# Fitting an antibody Fv to a helical face of a Providencia repeat protein

This site posed a problem of mixed chemistry: aromatic and aliphatic side chains lay along the helices among glutamates, lysines and amides, beside a short polar loop. A binder had to cover the greasy parts without stranding the polar ones. The target was a tetratricopeptide repeat protein from Providencia, possibly a single domain of it, and the binder was an antibody Fv. Every structure and binding effect described here was computed, not measured.

Target sequence: MKNKLFLIALLLITASHAYSNPELNNDNFEQTKILAEQGNIEAQNQLAIMYFNGSGSKQDYVKAIEWFQKAEQQKNN

Starting design: VH: EVKLVESGGGLVAPGGSLKLSCAASGFTISFAFMSWVRQTPEKRLEWVAYIAGAGGYTYYPDTVKGRFTISRDNAKNTLYLQMSSLKSEDTAIYYCIRFTSTNRYWGQGTTLTVSS VL: DVLMTQTPLSLPVSLGDQASISCRSSQTLDIDKENKYLEWYLQKPGQSPKLLIYRASNRASGVPDRFSGSGSGTDFTLKISRVEAEDLGVYYCFQLIKLPFTFGGGTKLEIK

The predicted pose of the binder on its target:
């Protein structure tokens, strides 16, 4: 029992490290996009960075600029 | 109205340092995509730095990397360009620019001359 | 770096003429089938550059409809249907597809 529980915990740790890899984080891009479209400022800033770096999406500097502007406009509220 | 006013240009010897300022009004720079672009005496335009987002993500082309640092003071709503190890090829008019989805706002520019 | 080549370097015109300026890039500026990350700027004498056209064909706010942009891939054109005195200056193309962002060398529109 102890060895199986320790092994399961080790697998969960390695799985969470895989989710931090940009190439493996398409779900994080879609979740970030949903929150950004709903008006979450931190998500808008993060989505812009993801477009700038090509993390979870095709690199797109114009979309990055657009999302930075949306975060800027909300901060000005 | 959006306004950008550059200052701090001057005459500097090769190897010297200078800090440019860009006072922004009509918007808040803390999340903005902002850049420095320079225009050489030959009228070529060269993009030299940007800063963007709340975390201040930056980029520099190889021509200035390691010598120039873009930064901002959000409380003063002011963008900076710290320049060091200056060369004669850095002689230019330096423009501060705000990028939006449909516009590019340019300041009037400030002149750096690097000469013996 | 993406090289941006403008032709001609100098374009002498009479007022009322049509003018055409070319910009060629060393790689495609198309992000997708519909979007081209090419901009046009005008720098009038004694002024800073101002945006004329974004995404190859969209006029920026306040730009007269005698200005039009077209093109795709690596070949782009700015046309002025009837040149007015306020149109004189240096025109630059600019790309936003790849870092570092780069400008063309400029085209001077001047009275012959």
């Amino acid at each position: 029992m102890k060895n199986k529980l320790f092994l399961i915990a080790l697998l969960l740790i390695t799985a969470s490290h895989a989710y931090s890899n940009p190439e493996l984080n398409n779900d994080n891009f879609e979740q970030t996009k949903i929150l950004a479209e709903q008006g979450n400022i931190e998500a808008q800033n993060q989505l812009a960075i993801m477009y700038f770096n090509g993390s979870g999406s095709k690199q797109d500097y114009v979309k990055a600029i657009e999302w930075f502007q949306k975060a800027e406009q909300q901060k000005n509220n | 109205e959006v306004k950008l006013v550059e200052s701090g240009g001057g005459l500097v010897a090769p190897g010297g340092s200078l800090k440019l300022s860009c006072a922004a009004s009509g918007f808040t720079i803390s999340f903005a995509f902002m850049s420095w672009v320079r225009q050489t005496p030959e009228k070529r335009l060269e993009w030299v730095a940007y800063i963007a987002g709340a975390g201040g993500y930056t980029y520099y082309p190889d021509t200035v990397k390691g010598r120039f640092t873009i930064s901002r003071d959000n409380a003063k709503n002011t963008l900076y360009l710290q320049m060091s190890s200056l060369k004669s090829e850095d002689t230019a008019i330096y423009y501060c620019i705000r990028f939006t989805s449909t516009n590019r706002y340019w300041g009037q520019g400030t002149t750096l001359t690097v000469s013996s | 770096d993406v090289l941006m080549t403008q032709t001609p370097l100098s374009l002498p015109v009479s007022l009322g003429d049509q003018a055409s300026i070319s910009c060629r890039s060393s790689q495609t500026l198309d992000i997708d089938k519909e979007n081209k990350y090419l901009e046009w700027y005008l720098q009038k004498p004694g002024q800073s550059p101002k945006l004329l056209i974004y995404r190859a064909s969209n006029r920026a706010s306040g730009v007269p409809d005698r200005f039009s942009g077209s093109g795709s891939g690596t070949d782009f054109t700015l046309k002025i249907s009837r040149v007015e005195a306020e149109d004189l200056g240096v025109y630059y193309c600019f790309q936003l597809i790849k870092l570092p962002f780069t400008f063309g060398g400029g085209t001077k529109l001047e009275i012959k």

Numbering runs sequentially along each chain, not by an antibody convention. Each step made swaps in the parent, meaning the best design up to that point.

## Step 1: heavy-chain S30V and R98Y

The predicted verdict on heavy-chain S30V with R98Y was stabilizing for binding. In CDR-H3, Arg98 had formed a salt bridge with target Glu72, and Tyr98 hydrogen-bonded to it instead. In CDR-H1, Val30 only grazed target Lys75, as serine had. Tyrosine may have engaged the glutamate at a lower desolvation cost, but the credit belonged to the pair. Both swaps passed into the new parent.

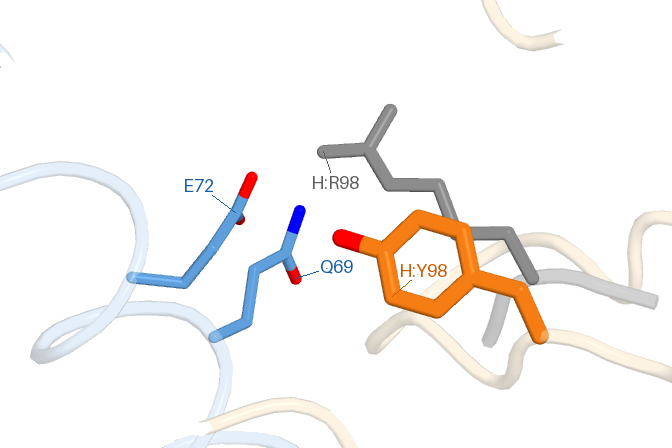
Heavy-chain R98Y, with the old side chain gray, the new one orange, and target Gln69 and Glu72 blue. In every panel, a dashed line is a polar contact in that particular model; the discussion ignores those that don't recur across predictions.

## Step 2: heavy-chain Y50D and G53L

With heavy-chain Y50D and G53L in CDR-H2, the binder was predicted to hold the target far more loosely. Tyr50 had rested against target Phe52, whereas Asp50 found no lasting partner. Leu53 reached target Ile49 and Phe68, where glycine had offered almost nothing. However, heavy-chain Ala54 lost its backbone hydrogen bond to target Asn45, and heavy-chain Phe31 left target Ile41 and Ala71, suggesting that the loops had been displaced. The parent stood.

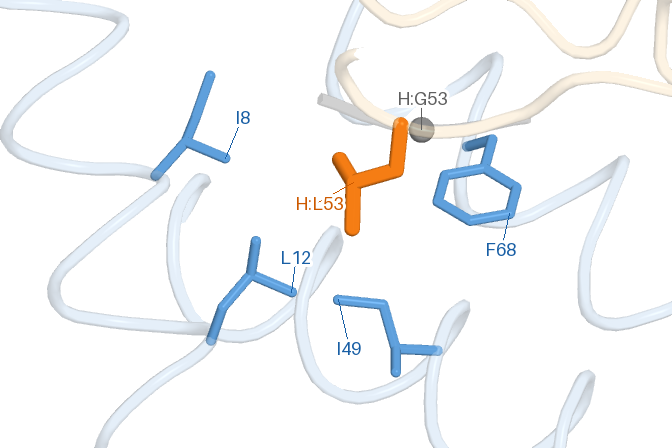
Heavy-chain G53L near target Ile49 and Phe68, with the parent overlaid on the new pose.

## Step 3: heavy-chain S101Q and light-chain I31D

For heavy-chain S101Q with light-chain I31D, the computed call was strongly unfavorable. Ser101 in CDR-H3 had touched target Glu66 and hydrogen-bonded to Gln69. Ile31 in CDR-L1 had held target Lys58 through packing and a backbone hydrogen bond. An aspartate near that lysine might have looked attractive, but the variant could not be placed reliably, so its contacts offered no explanation. Neither swap was kept.

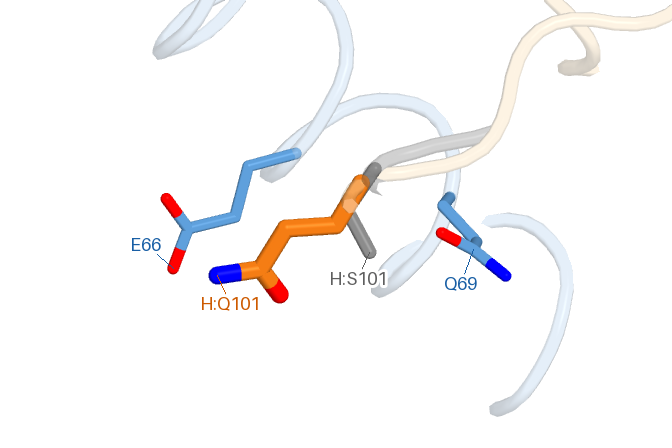
Heavy-chain S101Q beside target Glu66 and Gln69.

## Step 4: heavy-chain T28I and light-chain I31L

Bearing heavy-chain T28I and light-chain I31L, the binder was expected to bind less strongly. In CDR-H1, Ile28 traded threonine's contact with target Lys75 for a backbone hydrogen bond to Glu72. Light-chain Leu31 preserved both interactions with target Lys58 and also reached Asp60. Those contacts did not account for the decline, and the parent stayed.

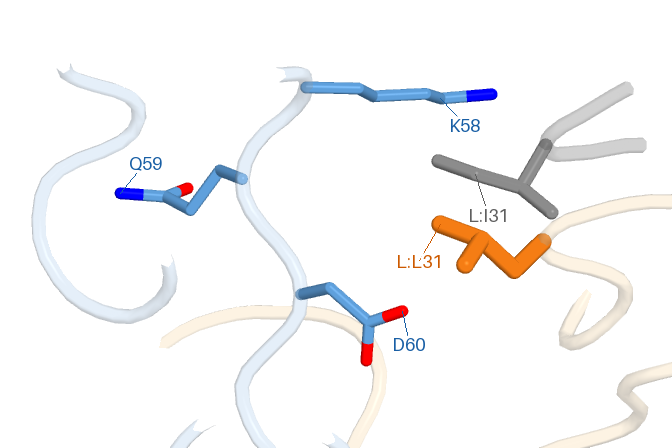
Light-chain I31L beside target Lys58, Gln59 and Asp60.

## Step 5: heavy-chain T28W and light-chain K98I

Heavy-chain T28W with light-chain K98I was modelled as severely destabilizing for binding. Thr28 had leaned on target Lys75, while Lys98 in CDR-L3 had only brushed target Tyr61. Both swaps put hydrophobic bulk in place of polar groups, but without a trustworthy pose the cause remained open. Both were dropped.

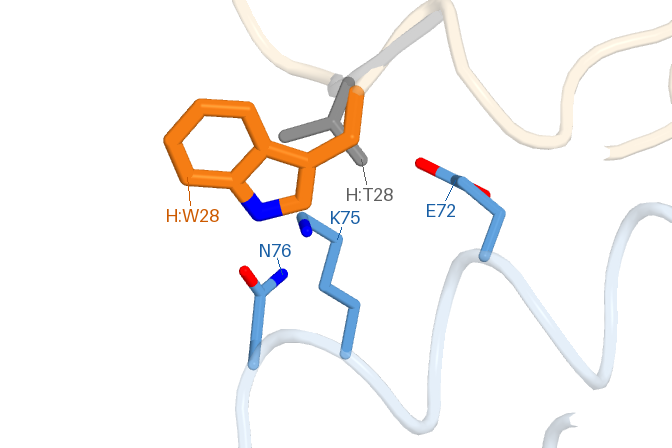
Heavy-chain T28W near target Glu72, Lys75 and Asn76, with the variant overlaid on the parent's pose.

## Step 6: heavy-chain G53R and Y57N

Once heavy-chain G53R and Y57N were introduced, predicted binding became much looser. Arg53 pressed against target Asn45 and Phe68, and the backbone bond from heavy-chain Ala54 to Asn45 disappeared again. Nearby in CDR-H2, Asn57 only skimmed target Ile49 and Phe52, giving up tyrosine's packing against the latter. Crowding, lost aromatic contact or both could have been responsible. The parent was retained.

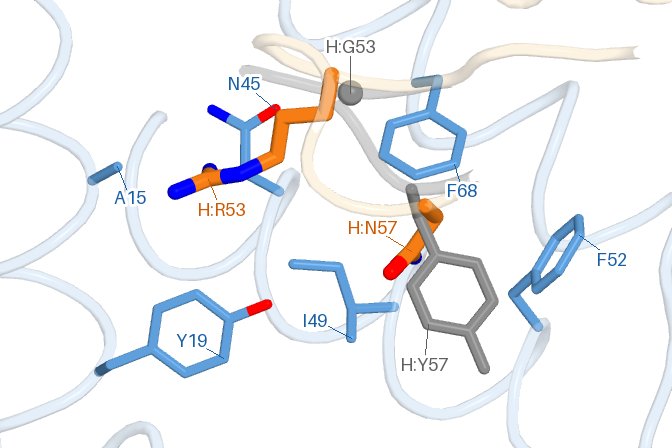
Heavy-chain G53R and Y57N near target Asn45, Ile49, Phe52 and Phe68, with the parent overlaid on the new pose.

## Step 7: heavy-chain F31L and light-chain L99F

The prediction for heavy-chain F31L with light-chain L99F was strongly unfavorable. Phe31 had spanned target Ile41, Asn45, Ala71, Glu72 and Lys75, and leucine kept all but Ile41. In CDR-L3, Phe99 added target Phe52 to the existing contact with Tyr61. Such modest changes hardly explained so large a drop, though the new shapes may have fitted less well. The pair was discarded.

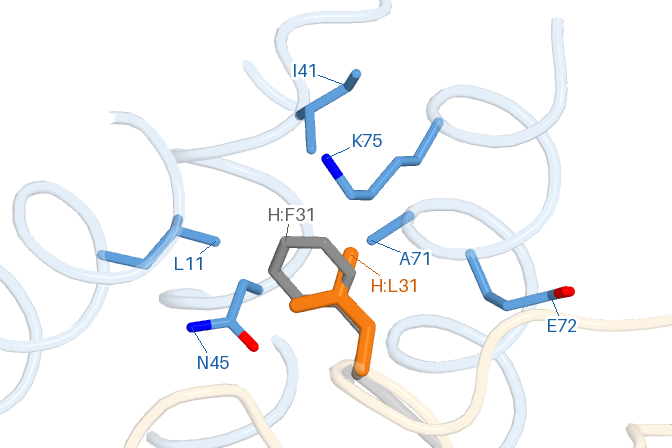
Heavy-chain F31L among target Ile41, Asn45, Ala71, Glu72 and Lys75, with the parent overlaid on the new pose.

## Step 8: heavy-chain F33I and light-chain K98V

Carrying heavy-chain F33I and light-chain K98V, the binder was predicted to bind far less strongly. Phe33 in CDR-H1 had nestled among target Phe52, Ile65 and Phe68, and isoleucine no longer reached Phe52. Light-chain Val98 remained as marginal to target Tyr61 as lysine had been. A ring may be needed to span that hydrophobic patch, although the paired swaps could not establish this. Neither went forward.

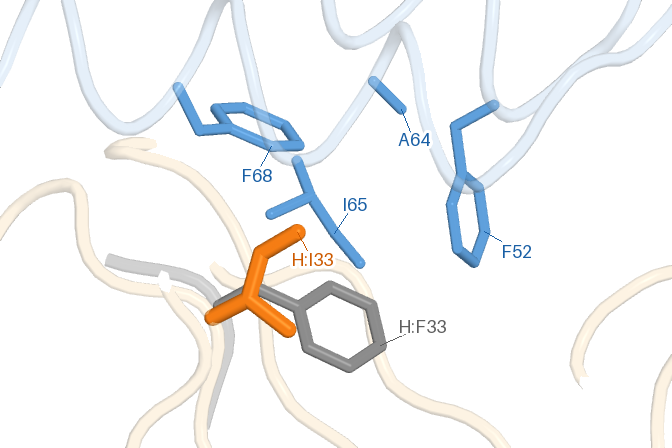
Heavy-chain F33I among target Phe52, Ala64, Ile65 and Phe68.

## Step 9: heavy-chain T28Y and G53N

The computed verdict on heavy-chain T28Y with G53N was heavily destabilizing for binding. Tyr28 lay against target Asn76 instead of Lys75, and Asn53 met target Ile49 and Phe68. Meanwhile, heavy-chain Phe31 lost target Ala71, and heavy-chain Ala54 lost its bond to Asn45. Hydrophobic, charged and neutral polar replacements for Gly53 had now all accompanied that broken bond, pointing to size or backbone geometry. The parent stood.

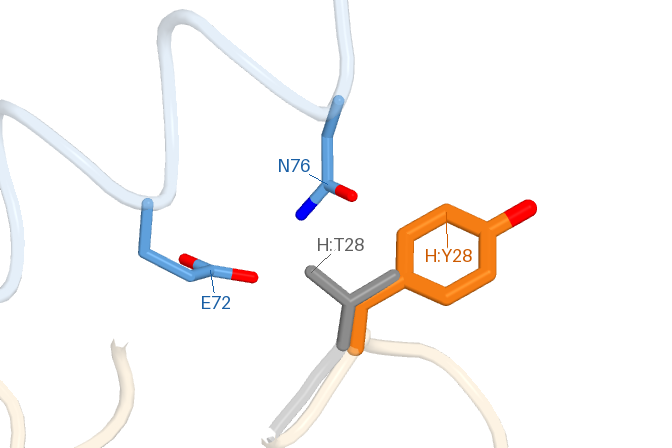
Heavy-chain T28Y near target Glu72 and Asn76, with the parent overlaid on the new pose.

## Step 10: heavy-chain T100S and light-chain I31T

With heavy-chain T100S and light-chain I31T, the expected grip on the target was far looser. Thr100 in CDR-H3 had sat against target Gln69, and light-chain Ile31 against Lys58. Both swaps trimmed nonpolar surface that may have supported those contacts, but no dependable pose emerged to check the idea. Both were set aside.

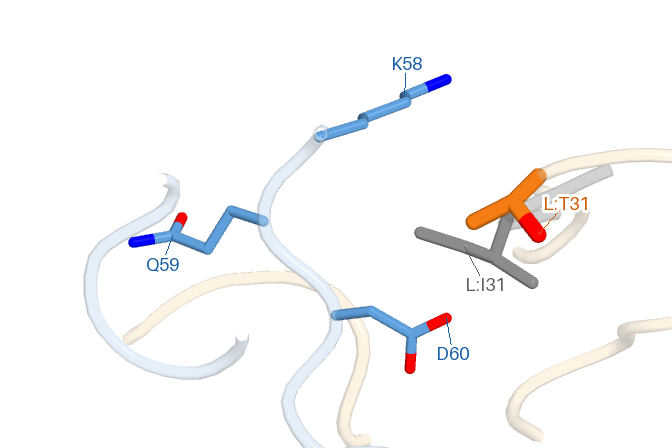
Light-chain I31T beside target Lys58, Gln59 and Asp60.

## Step 11: heavy-chain F31A and Y57I

Heavy-chain F31A with Y57I drew an unfavorable prediction. Ala31 surrendered phenylalanine's broad footprint and scarcely reached target Phe68, while Ile57 contacted target Ile49 where tyrosine had met Phe52. Lost packing was a plausible cause. Still, the penalty was smaller than in step 7, so side-chain size at position 31 could not alone explain both results. The parent stayed.

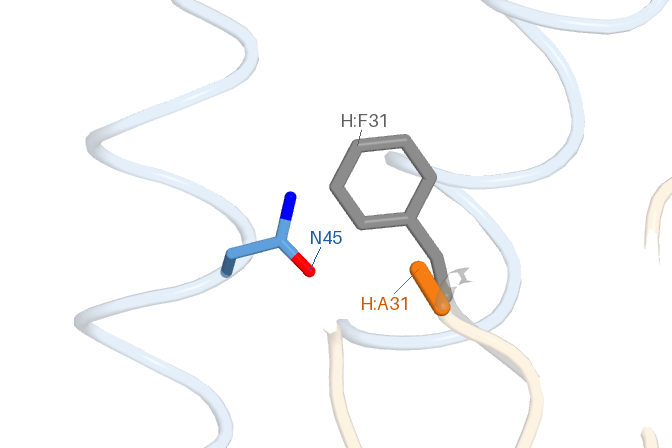
Heavy-chain F31A near target Asn45, with the parent overlaid on the new pose.

## Step 12: heavy-chain Y98R and light-chain F101E

Bearing heavy-chain Y98R and light-chain F101E, the binder was computed to bind much less strongly. The swaps replaced the tyrosine bonded to target Glu72 and the CDR-L3 ring lying against target Tyr61, and the resulting pose was uncertain. Since the starting design had accommodated Arg98, putting a carboxylate into an aromatic contact seemed the likelier problem, though it was not tested alone. Neither swap was kept.

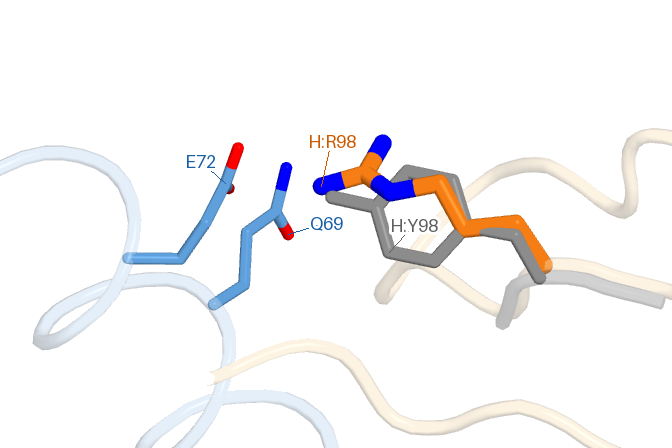
Heavy-chain Y98R near target Gln69 and Glu72, with the variant overlaid on the parent's pose.

## Step 13: heavy-chain G53N and A54S

Heavy-chain G53N with A54S was predicted to destabilize binding greatly. Asn53 settled against target Asn45 and Phe68, which glycine had merely grazed. Ser54 lost alanine's backbone bond to Asn45 and made no persistent contact. Serine has the same backbone groups as alanine, so a shift of the CDR-H2 turn was a reasonable inference. The parent was unchanged.

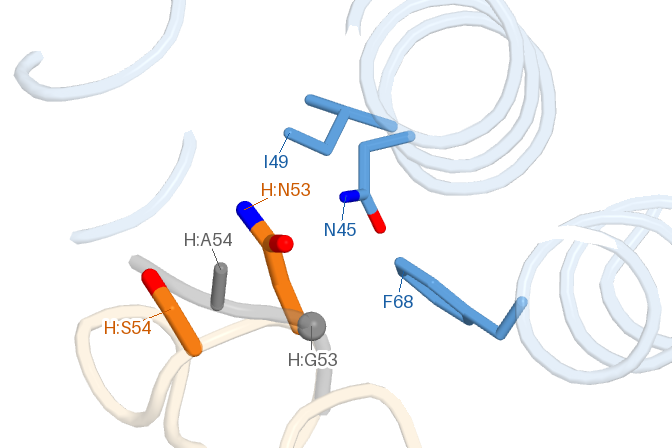
Heavy-chain G53N and A54S near target Asn45, Ile49 and Phe68, with the parent overlaid on the new pose.

## Step 14: heavy-chain F33Q and Y50I

Once heavy-chain F33Q and Y50I were in place, modelled binding was looser. Gln33 kept target Ile65 but let go of Phe52 and Phe68, whereas Ile50 still met Phe52 as tyrosine had. Heavy-chain Ser101 also slipped off target Glu66. An amide probably suited the hydrophobic patch poorly, although I could not separate the two swaps. Both were dropped.

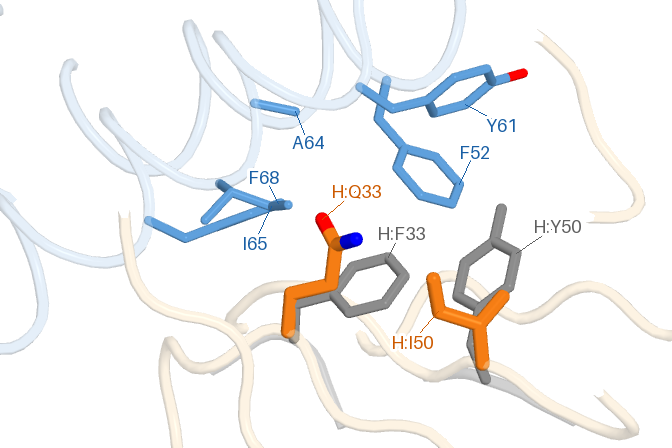
Heavy-chain F33Q and Y50I among target Phe52, Tyr61, Ala64, Ile65 and Phe68.

## Step 15: heavy-chain A54S and light-chain Y37L

For heavy-chain A54S with light-chain Y37L, the computed call was strongly unfavorable. Ala54 had supplied the backbone bond to target Asn45. Tyr37 in CDR-L1 had covered target Asp60 and Val62 while hydrogen-bonding to the aspartate, something leucine's side chain cannot do. Either site could have suffered, but the variant's placement was too doubtful to tell. The parent stood.

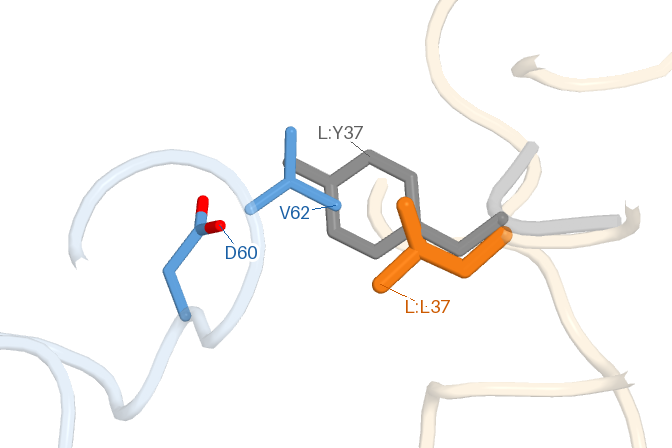
Light-chain Y37L near target Asp60 and Val62, with the variant overlaid on the parent's pose.

## Step 16: heavy-chain G55E and S101A

Carrying heavy-chain G55E and S101A, the binder was predicted to bind more strongly. Gly55 in CDR-H2 had hardly reached target Asn45, whereas Glu55 hydrogen-bonded to it, and the neighboring Ala54 bond survived. Ala101 gave up serine's side-chain bond to target Gln69 but kept the backbone bond and the contact with Glu66. A carboxylate is a good acceptor for an amide, and the hydroxyl may have contributed little, but neither effect was isolated. Both swaps were carried forward.

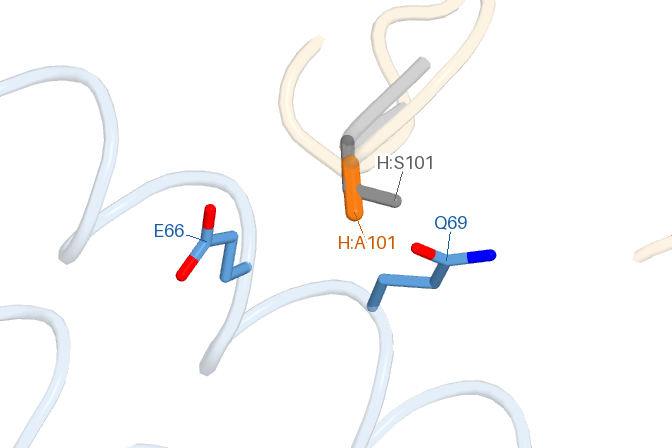
Heavy-chain S101A beside target Glu66 and Gln69.

## The design with heavy-chain S30V, G55E, R98Y and S101A

The best design combined steps 1 and 16 and left the light chain untouched. Its predicted binding was far better than that of the start, with moderate confidence in the modelled interface.

Final design: VH: EVKLVESGGGLVAPGGSLKLSCAASGFTIVFAFMSWVRQTPEKRLEWVAYIAGAEGYTYYPDTVKGRFTISRDNAKNTLYLQMSSLKSEDTAIYYCIYFTATNRYWGQGTTLTVSS VL: DVLMTQTPLSLPVSLGDQASISCRSSQTLDIDKENKYLEWYLQKPGQSPKLLIYRASNRASGVPDRFSGSGSGTDFTLKISRVEAEDLGVYYCFQLIKLPFTFGGGTKLEIK

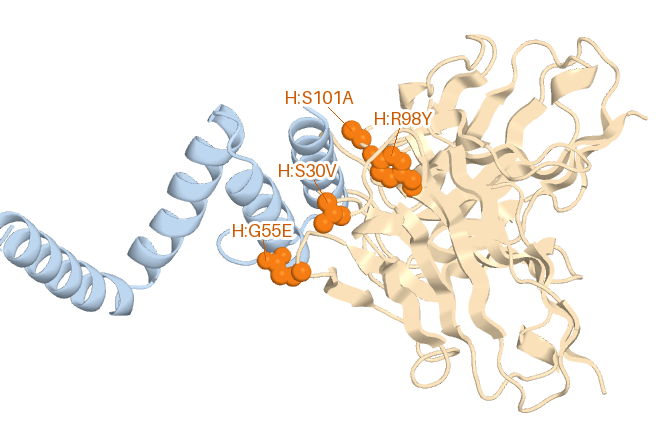
The whole final complex, with the target pale blue, the binder pale orange, and side chains that differ from the start as orange spheres.

## What this target wanted from a binder

The predictions favored aromatic cover for the helices. On the heavy chain, Phe31 spanned target Ile41, Ala71 and their neighbors, while Phe33, Tyr50 and Tyr57 together covered target Ile49, Phe52, Ile65 and Phe68. Light-chain Leu96, Leu99 and Phe101 supplied hydrophobic partners for target Tyr61 and Val62.

Around that core, they favored well-placed polar groups. Heavy-chain Glu55 and the Ala54 backbone met target Asn45, heavy-chain Tyr98 met Glu72, and a small residue at heavy-chain position 101 kept a backbone bond to Gln69. Light-chain Ile31, Tyr37 and Arg55 engaged target Lys58, Asp60 and Glu66, respectively.

Because swaps always came in pairs, these preferences remained inferences. The most consistent warnings were against giving heavy-chain Gly53 a side chain, removing interface rings, enlarging heavy-chain Thr28 and replacing light-chain Ile31. Extra contacts were no guarantee of better predicted binding, and the favored steps adjusted polar interactions while leaving the aromatic residues and the backbone bond to target Asn45 in place.